# An antibody Fv against a DUF551 domain-containing protein

The target was a DUF551 domain-containing protein, of which the sequence used may represent a single domain. Its site combined short strands with loops bearing both hydrophobic and charged side chains.

Target sequence: MSQWIKCSEQMPDENAEQEVLACFKGGDISTLYYFEGRWDDAYGVVPIRQDVTHWMPLPDPPQE

Starting Fv: VH: EVQLVESGGGVVQPGRSLRLSCAASGFTIIPPNMHWVRQAPGRGLEWVAVIIPRGGGTHYVDSVKGRFTISRDNSKNTLYLQMNSLRAEDTAVYFCASSGVSDDYIKQYWGQGTLVTVSS VL: DIQMTQSPSSLSASVGDRVTITCRASQSISELLNWYQQKPGKAPNLLIFAADILASGVPSRFSGSGSGTEFTLTISSLQPEDFAAYYCLQSFNRQITFGQGTRLEIK

Folding the sequences together gives this model.
Amino acid sequence: MSQWIKCSEQMPDENAEQEVLACFKGGDISTLYYFEGRWDDAYGVVPIRQDVTHWMPLPDPPQE
Amino acid sequence: EVQLVESGGGVVQPGRSLRLSCAASGFTIIPPNMHWVRQAPGRGLEWVAVIIPRGGGTHYVDSVKGRFTISRDNSKNTLYLQMNSLRAEDTAVYFCASSGVSDDYIKQYWGQGTLVTVSS
Amino acid sequence: DIQMTQSPSSLSASVGDRVTITCRASQSISELLNWYQQKPGKAPNLLIFAADILASGVPSRFSGSGSGTEFTLTISSLQPEDFAAYYCLQSFNRQITFGQGTRLEIK
């Protein structure tokens, strides 16, 4: 069962430039990038200033 | 000192192609994300495309997917937009812009735009 | 897709007035919203980012507020140079959407 990972326990690999599902404090969920110790929106247009509390890897695409 | 200068706009017939350039000076177009944004005459702003460094890829608004290609030449510090199969609704001023600057305050740089008119 | 509805579409005001402009998102976008100012014949300029943080060099008479679905830009005492078009932009969840804009005119 896929599980949310607490940012207080483990962050994504900051060297992999991975896009993940991220949950903000308050419960909103968005795809974000984690890179060089910071969160960016997918296109880097609005800086992420809110707390991100949880994340999880993006699921693989469904198979036929 | 920072400048983005768009060029390559003009009047073309529907179905034709055009390539826009955006020359940057005063900063490098990597590591920032680089964007094209357009504005039809008398209308609002519409985001068109982004190129994200280090494998983040290219992304487009649905109305231009398959027709437009964003690219860059790092040795010339220049961003491009290849526009194929142009339609009348692509008529707009096209701006290039940067986002995602590293350590400082958030700064976004914009060019002054180049006009593309698609008409018979 | 996330829609951004900006109101009013145009507004006439006098120097010294307090002005508010609203953007509403069709779903929650958290605080992933910027405000831009655009003067005639010019490129847009970033005014406020992340809903409520002033960009560098922006006068303190500008302020932003909101979270979730409703956001406001306020100019506390309108100056002659503030007559321009204003746009919100959201970038939530792999989408970038501008509001349709607000023209602020002198009256």

Binder residues carry the prefix H: (heavy) or L: (light), target residues carry none, and numbering is sequential along each chain. All structures and binding effects described here were computed, and only experiment could confirm them.

In the starting model, both chains met the target loop from Asp41 to Pro47, flanked by salt bridges to Glu17 and Glu19. Each mutant was built from and compared with the incumbent, the best design up to that point.

## H:Asn33Val/L:Ser91Lys/L:Gln95Leu

Predicted affinity was lower. H:Asn33 had hydrogen-bonded to the Tyr43 backbone and L:Ser91 to Asp41, while L:Gln95 only grazed Tyr43. Valine cannot make such a bond and lysine may have been too long, but no reliable pose emerged to test either idea.

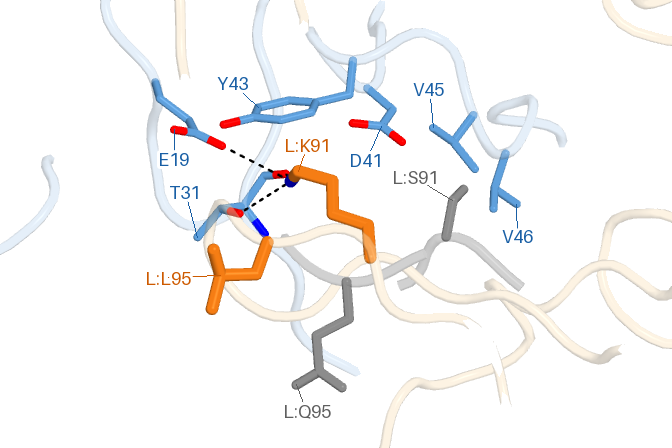
L:Ser91Lys and L:Gln95Leu near Asp41 and Tyr43, with old side chains gray, new ones orange and target residues blue. Throughout, dashed lines are the polar contacts of just the one model drawn; a bond that most other predictions lack is treated as absent in the text.

## H:Ile52Phe/H:Gly56Leu/H:Ser99Phe

Predicted affinity was essentially unchanged. In CDR-H2, H:Phe52 lay against Glu17 and Tyr33 instead of Tyr43, and H:Leu56 also reached Glu17. H:Phe99 traded a hydrogen bond to the Gly44 backbone for contact with Val45, and H:Gln108 lost its bond to the Val45 backbone. Added packing apparently only offset the lost bonds.

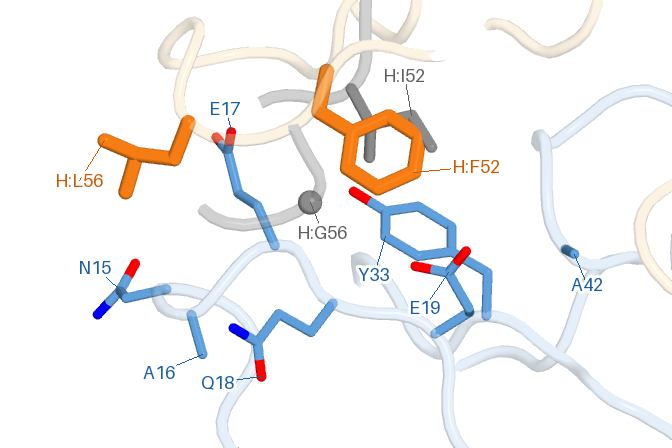
H:Ile52Phe and H:Gly56Leu near Glu17 and Tyr33, with the old binder laid onto the new pose.

## H:Val50Glu/H:Arg54Glu

This mutant was predicted to bind worse, and its placement was uncertain. H:Val50 had rested against Tyr43, and H:Arg54 had formed a salt bridge with Glu17. The changes probably put one carboxylate in a nonpolar contact and another beside a like charge.

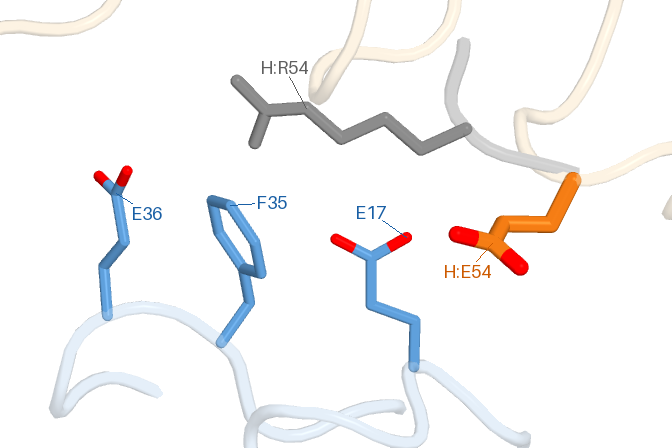
H:Arg54Glu beside Glu17, Phe35 and Glu36.

## L:Leu32Phe/L:Asn34Ile

The model judged this pair less likely to bind and gave no dependable complex. In CDR-L1, L:Leu32 had fitted against Val46 and Ile48, where a rigid ring may fit poorly. Isoleucine could not replace the hydrogen bond from L:Asn34 to the Val45 backbone.

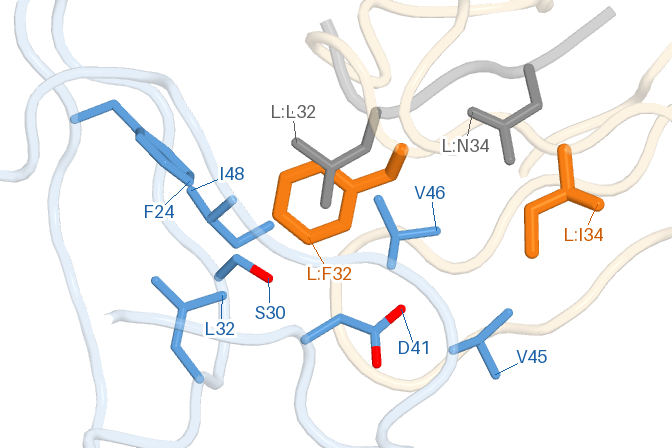
L:Leu32Phe and L:Asn34Ile near Val45, Val46 and Ile48.

## H:Asn33Gly/H:Ile52Trp/L:Arg94Gln

Predicted binding stayed about level. H:Gly33 gave up the bond to Tyr43, and L:Gln94 reduced the salt bridge with Glu19 to a hydrogen bond. H:Trp52 may have compensated, spreading across Glu17 to Glu19 and Tyr33 and bonding to the Ala42 backbone.

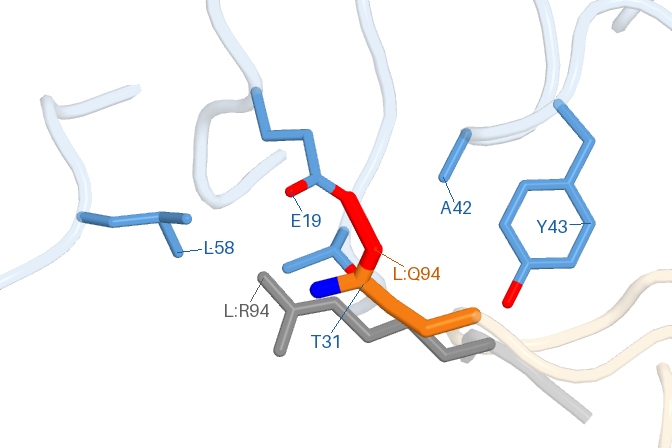
L:Arg94Gln among Glu19, Thr31, Ala42 and Tyr43.

## H:Ser99Thr/L:Ile53Asp

Predicted affinity was higher, and this mutant became the incumbent. H:Thr99 kept the hydrogen bond to the Gly44 backbone and added contact with Val45, as suits a hydroxyl with a neighboring methyl. In CDR-L2, L:Asp53 turned simple packing against Arg49 into a salt bridge. Either could have contributed.

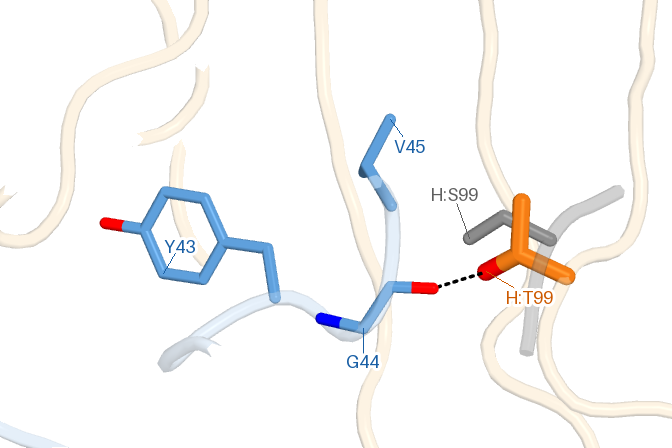
H:Ser99Thr beside Tyr43, Gly44 and Val45.

## L:Asn34Leu/L:Leu89Val/L:Gln95Phe

Binding was predicted to be far worse, with no trustworthy pose. The L:Asn34 bond to the Val45 backbone was again forfeited, and valine shortened L:Leu89, which had touched the same residue. A hydrophobic neighborhood can still need a polar partner for its backbone. The role of L:Phe95 was unclear.

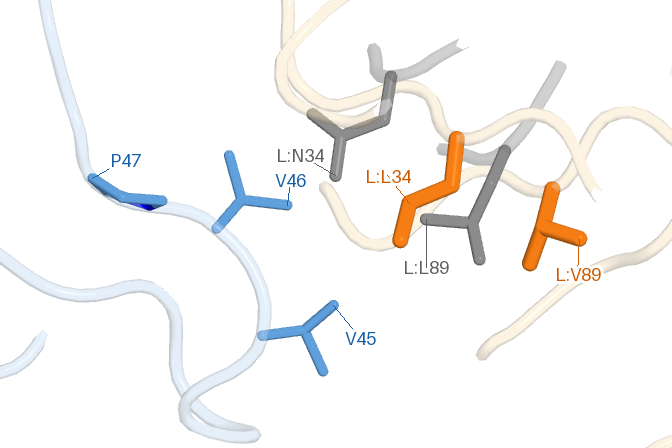
L:Asn34Leu and L:Leu89Val near Val45, Val46 and Pro47.

## H:Arg54His/L:Phe49Asn/L:Leu89Asp

By the model, this mutant was much less likely to bind, and it could not be placed reliably. Histidine lacks the reach and steady charge that H:Arg54 had offered Glu17. The other changes put polar groups where L:Phe49 had covered Pro47 and Arg49 and L:Leu89 had met Val45, probably at a desolvation cost.

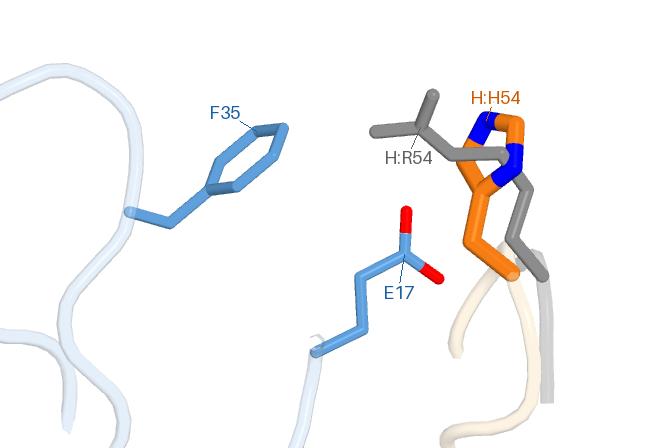
H:Arg54His near Glu17 and Phe35, with the mutant laid onto the earlier design's pose.

## H:Ile106Trp/L:Asn34Val/L:Asn93Ser

Predicted affinity fell. H:Trp106 extended the contact with Pro47 to Asp40 and Gly44, but L:Val34 lost the bond to the Val45 backbone, and L:Ser93 no longer held Ser30. The larger ring seemingly could not make up for these losses.

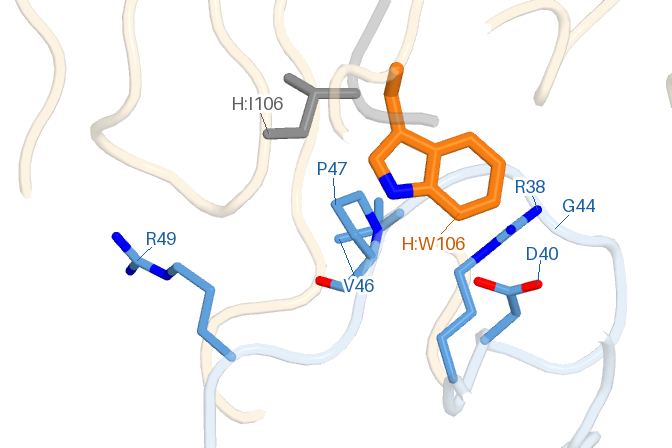
H:Ile106Trp near Asp40, Gly44 and Pro47.

## L:Ser28Asp/L:Asp53Glu

These changes were predicted to weaken binding and left the pose unresolved. L:Ser28 had hydrogen-bonded to the target's Asp28, which an aspartate would be expected to repel. L:Glu53 kept the charge facing Arg49, though its extra length may have spoiled the geometry.

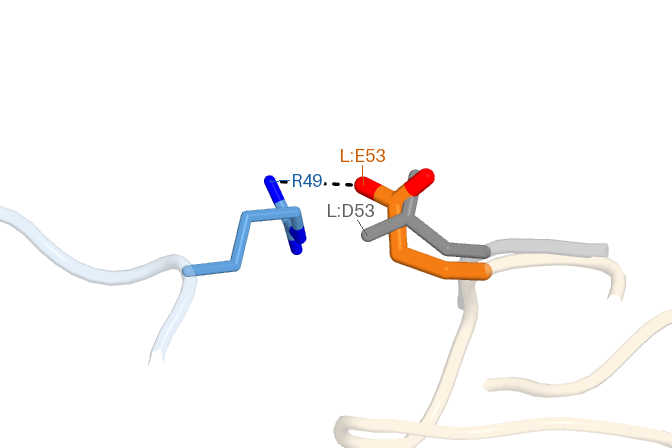
L:Asp53Glu beside Arg49.

## L:Leu32Ile/L:Leu33Trp/L:Ser91Asn

Predicted affinity dropped sharply. L:Leu32 had touched Phe24, Val46 and Ile48, and L:Ser91 had bonded to Asp41. L:Leu33 scarcely reached the target, so tryptophan there may have distorted the loop itself. Without a credible pose, the cause remained open.

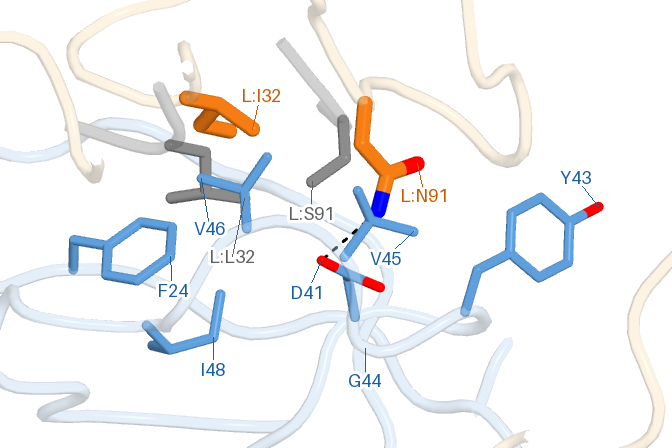
L:Ser91Asn and L:Leu32Ile near Phe24, Asp41, Val46 and Ile48.

## L:Ser30Lys/L:Ser91Thr/L:Ile96Ala

The mutant was about as likely to bind as the incumbent, by the model, and was not kept. L:Lys30 exchanged a hydrogen bond to Gln50 for a salt bridge with Asp28. L:Thr91 still bonded to Asp41 and added contact with Val45 and Val46, while L:Ala96 withdrew from Val45. Gains and losses appeared to cancel.

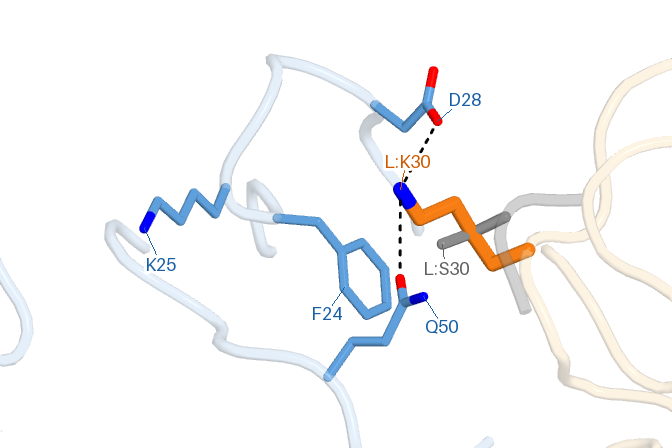
L:Ser30Lys near Phe24, Asp28 and Gln50.

## L:Leu32Ile/L:Asp53Val/L:Arg94Gly

The prediction was for worse binding. L:Ile32 retained the leucine's partners, so the likelier cause was electrostatic: L:Val53 lost the salt bridge with Arg49 and L:Gly94 the one with Glu19, keeping only a main-chain bond to Tyr43.

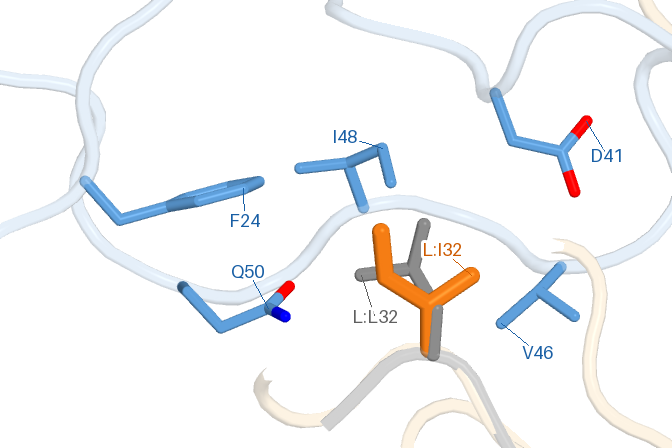
L:Leu32Ile near Phe24, Val46 and Ile48.

## H:Ile52Lys/H:Gly55Met/L:Gln95Pro

This combination was predicted to bind better and replaced the incumbent. H:Lys52 moved off Tyr43 to lie along Tyr33 and bond to the Ala42 backbone, work suited to a long chain with a polar tip. H:Met55 packed against Glu17 and bonded to it through its main chain, where glycine had made no lasting contact. L:Pro95 remained peripheral, though it may have stiffened CDR-L3.

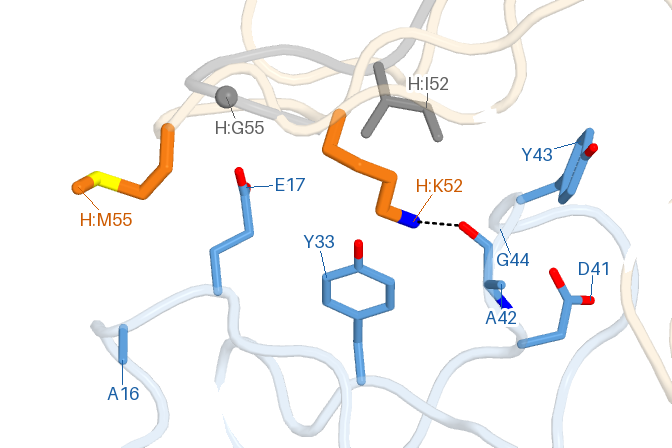
H:Ile52Lys and H:Gly55Met near Glu17, Tyr33 and Ala42.

## H:Val101Ile/L:Ser30Ala/L:Ser91Ala

Predicted affinity rose, and the changes were carried forward. In CDR-H3, H:Ile101 kept a main-chain bond to Arg38 and shifted its packing from Phe35 to Arg38, Gly44 and Pro47. L:Ala30 gave up the hydrogen bond to Gln50, and L:Ala91 the one to Asp41 while gaining contact with Val46. Those hydroxyl bonds were apparently dispensable in this setting.

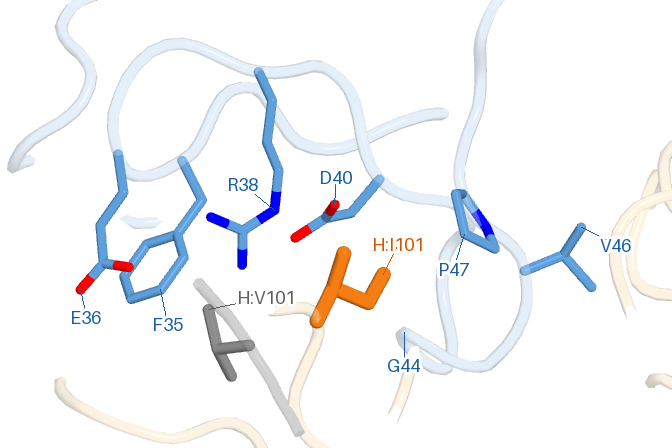
H:Val101Ile near Phe35, Arg38, Gly44 and Pro47.

## H:Pro53Ala/L:Glu31Gln/L:Arg94His

The model rated this mutant more likely to bind, making it the incumbent. H:Ala53 touched Glu17 as well as Phe35, and L:Gln31, previously a marginal contact, engaged Gln50. L:His94 packed against and hydrogen-bonded to Tyr43. It abandoned the salt bridge with Glu19, but H:Lys52 took over that role, which may explain why the arginine could be spared.

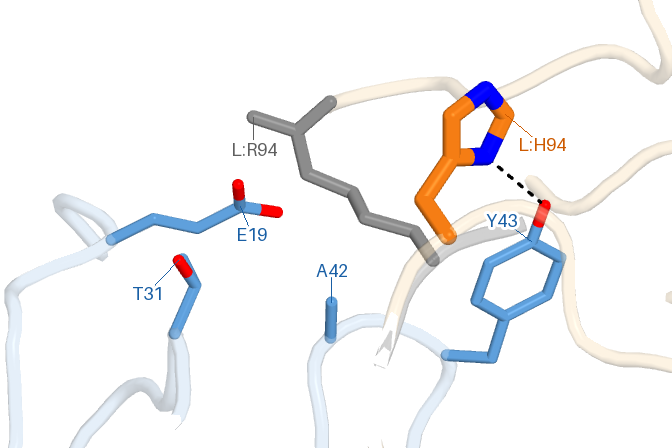
L:Arg94His near Glu19, Ala42 and Tyr43.

## H:Lys52Leu/L:Asp53Val

Predicted affinity was lower. H:Leu52 still touched Tyr33 and Tyr43 but lost the salt bridge with Glu19 and the bond to Ala42, while L:Val53 hardly reached Arg49. Nonpolar contact seemed a poor substitute for the charge pairs.

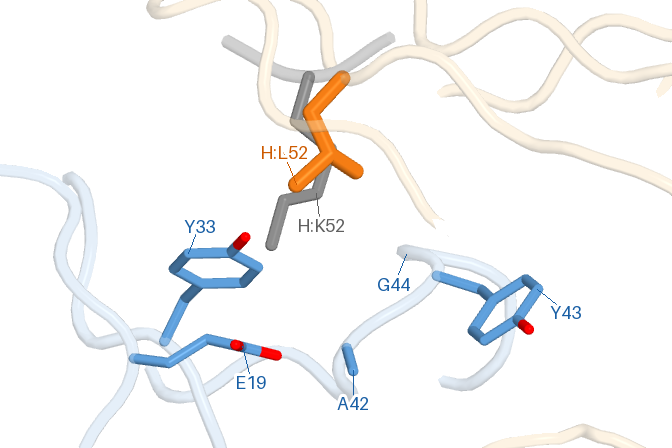
H:Lys52Leu near Glu19, Tyr33, Ala42 and Tyr43.

## H:Lys52Ala/L:Asp53Glu/L:Ile96Val

Much worse binding was predicted. H:Ala52 lost all the lysine's contacts, and L:Val96 kept Tyr43 but fell short of Val45. L:Glu53 lay against Arg49 without forming a salt bridge, suggesting that length mattered as well as charge.

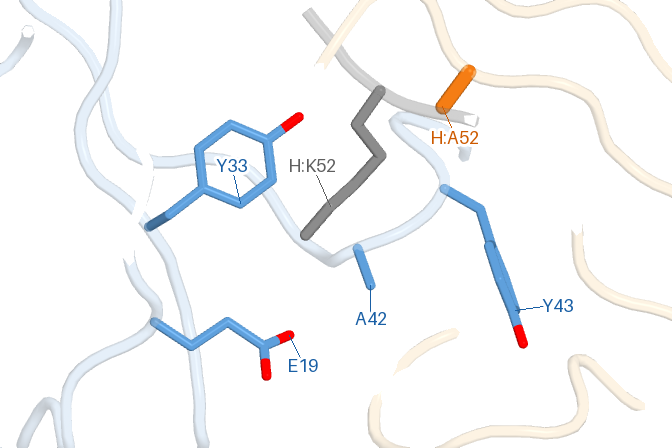
H:Lys52Ala near Glu19, Tyr33, Ala42 and Tyr43.

## What the target asks of a binder

The best design combined H:Ile52Lys/H:Pro53Ala/H:Gly55Met/H:Ser99Thr/H:Val101Ile with L:Ser30Ala/L:Glu31Gln/L:Ile53Asp/L:Ser91Ala/L:Arg94His/L:Gln95Pro. It was predicted to bind far better than the starting Fv, with a confidently modelled interface.

Final Fv: VH: EVQLVESGGGVVQPGRSLRLSCAASGFTIIPPNMHWVRQAPGRGLEWVAVIKARMGGTHYVDSVKGRFTISRDNSKNTLYLQMNSLRAEDTAVYFCASTGISDDYIKQYWGQGTLVTVSS VL: DIQMTQSPSSLSASVGDRVTITCRASQSIAQLLNWYQQKPGKAPNLLIFAADDLASGVPSRFSGSGSGTEFTLTISSLQPEDFAAYYCLQAFNHPITFGQGTRLEIK

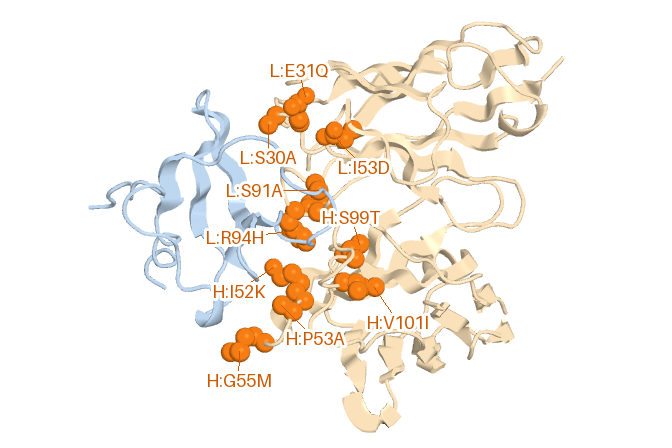
The whole final complex, with the target pale blue, the binder pale orange and side chains that differ from the start as orange spheres.

Because changes were made in groups, individual preferences are inferences. The predictions favored enclosing the loop from Tyr43 to Pro47 with nonpolar and aromatic side chains, including H:Trp47, H:Val50, H:Ile106, L:Leu32, L:Phe49, L:His94 and L:Ile96. They also favored polar partners for its backbone in H:Thr99, H:Gln108 and L:Asn34, and a small residue at L:91, where alanine, serine and threonine were accommodated.

Around that loop, the predictions favored complementary charges of suitable length: lysine at H:52 for Glu19, and aspartate rather than glutamate at L:53 for Arg49. Glu17 was held by the main chain of H:Arg54 and H:Met55. The combinations predicted to bind worse suggest avoiding acidic residues opposite Glu17 or Asp28, charges in nonpolar contacts, hydrophobic replacements for L:Asn34, and changes that leave Glu19 or Arg49 without a partner.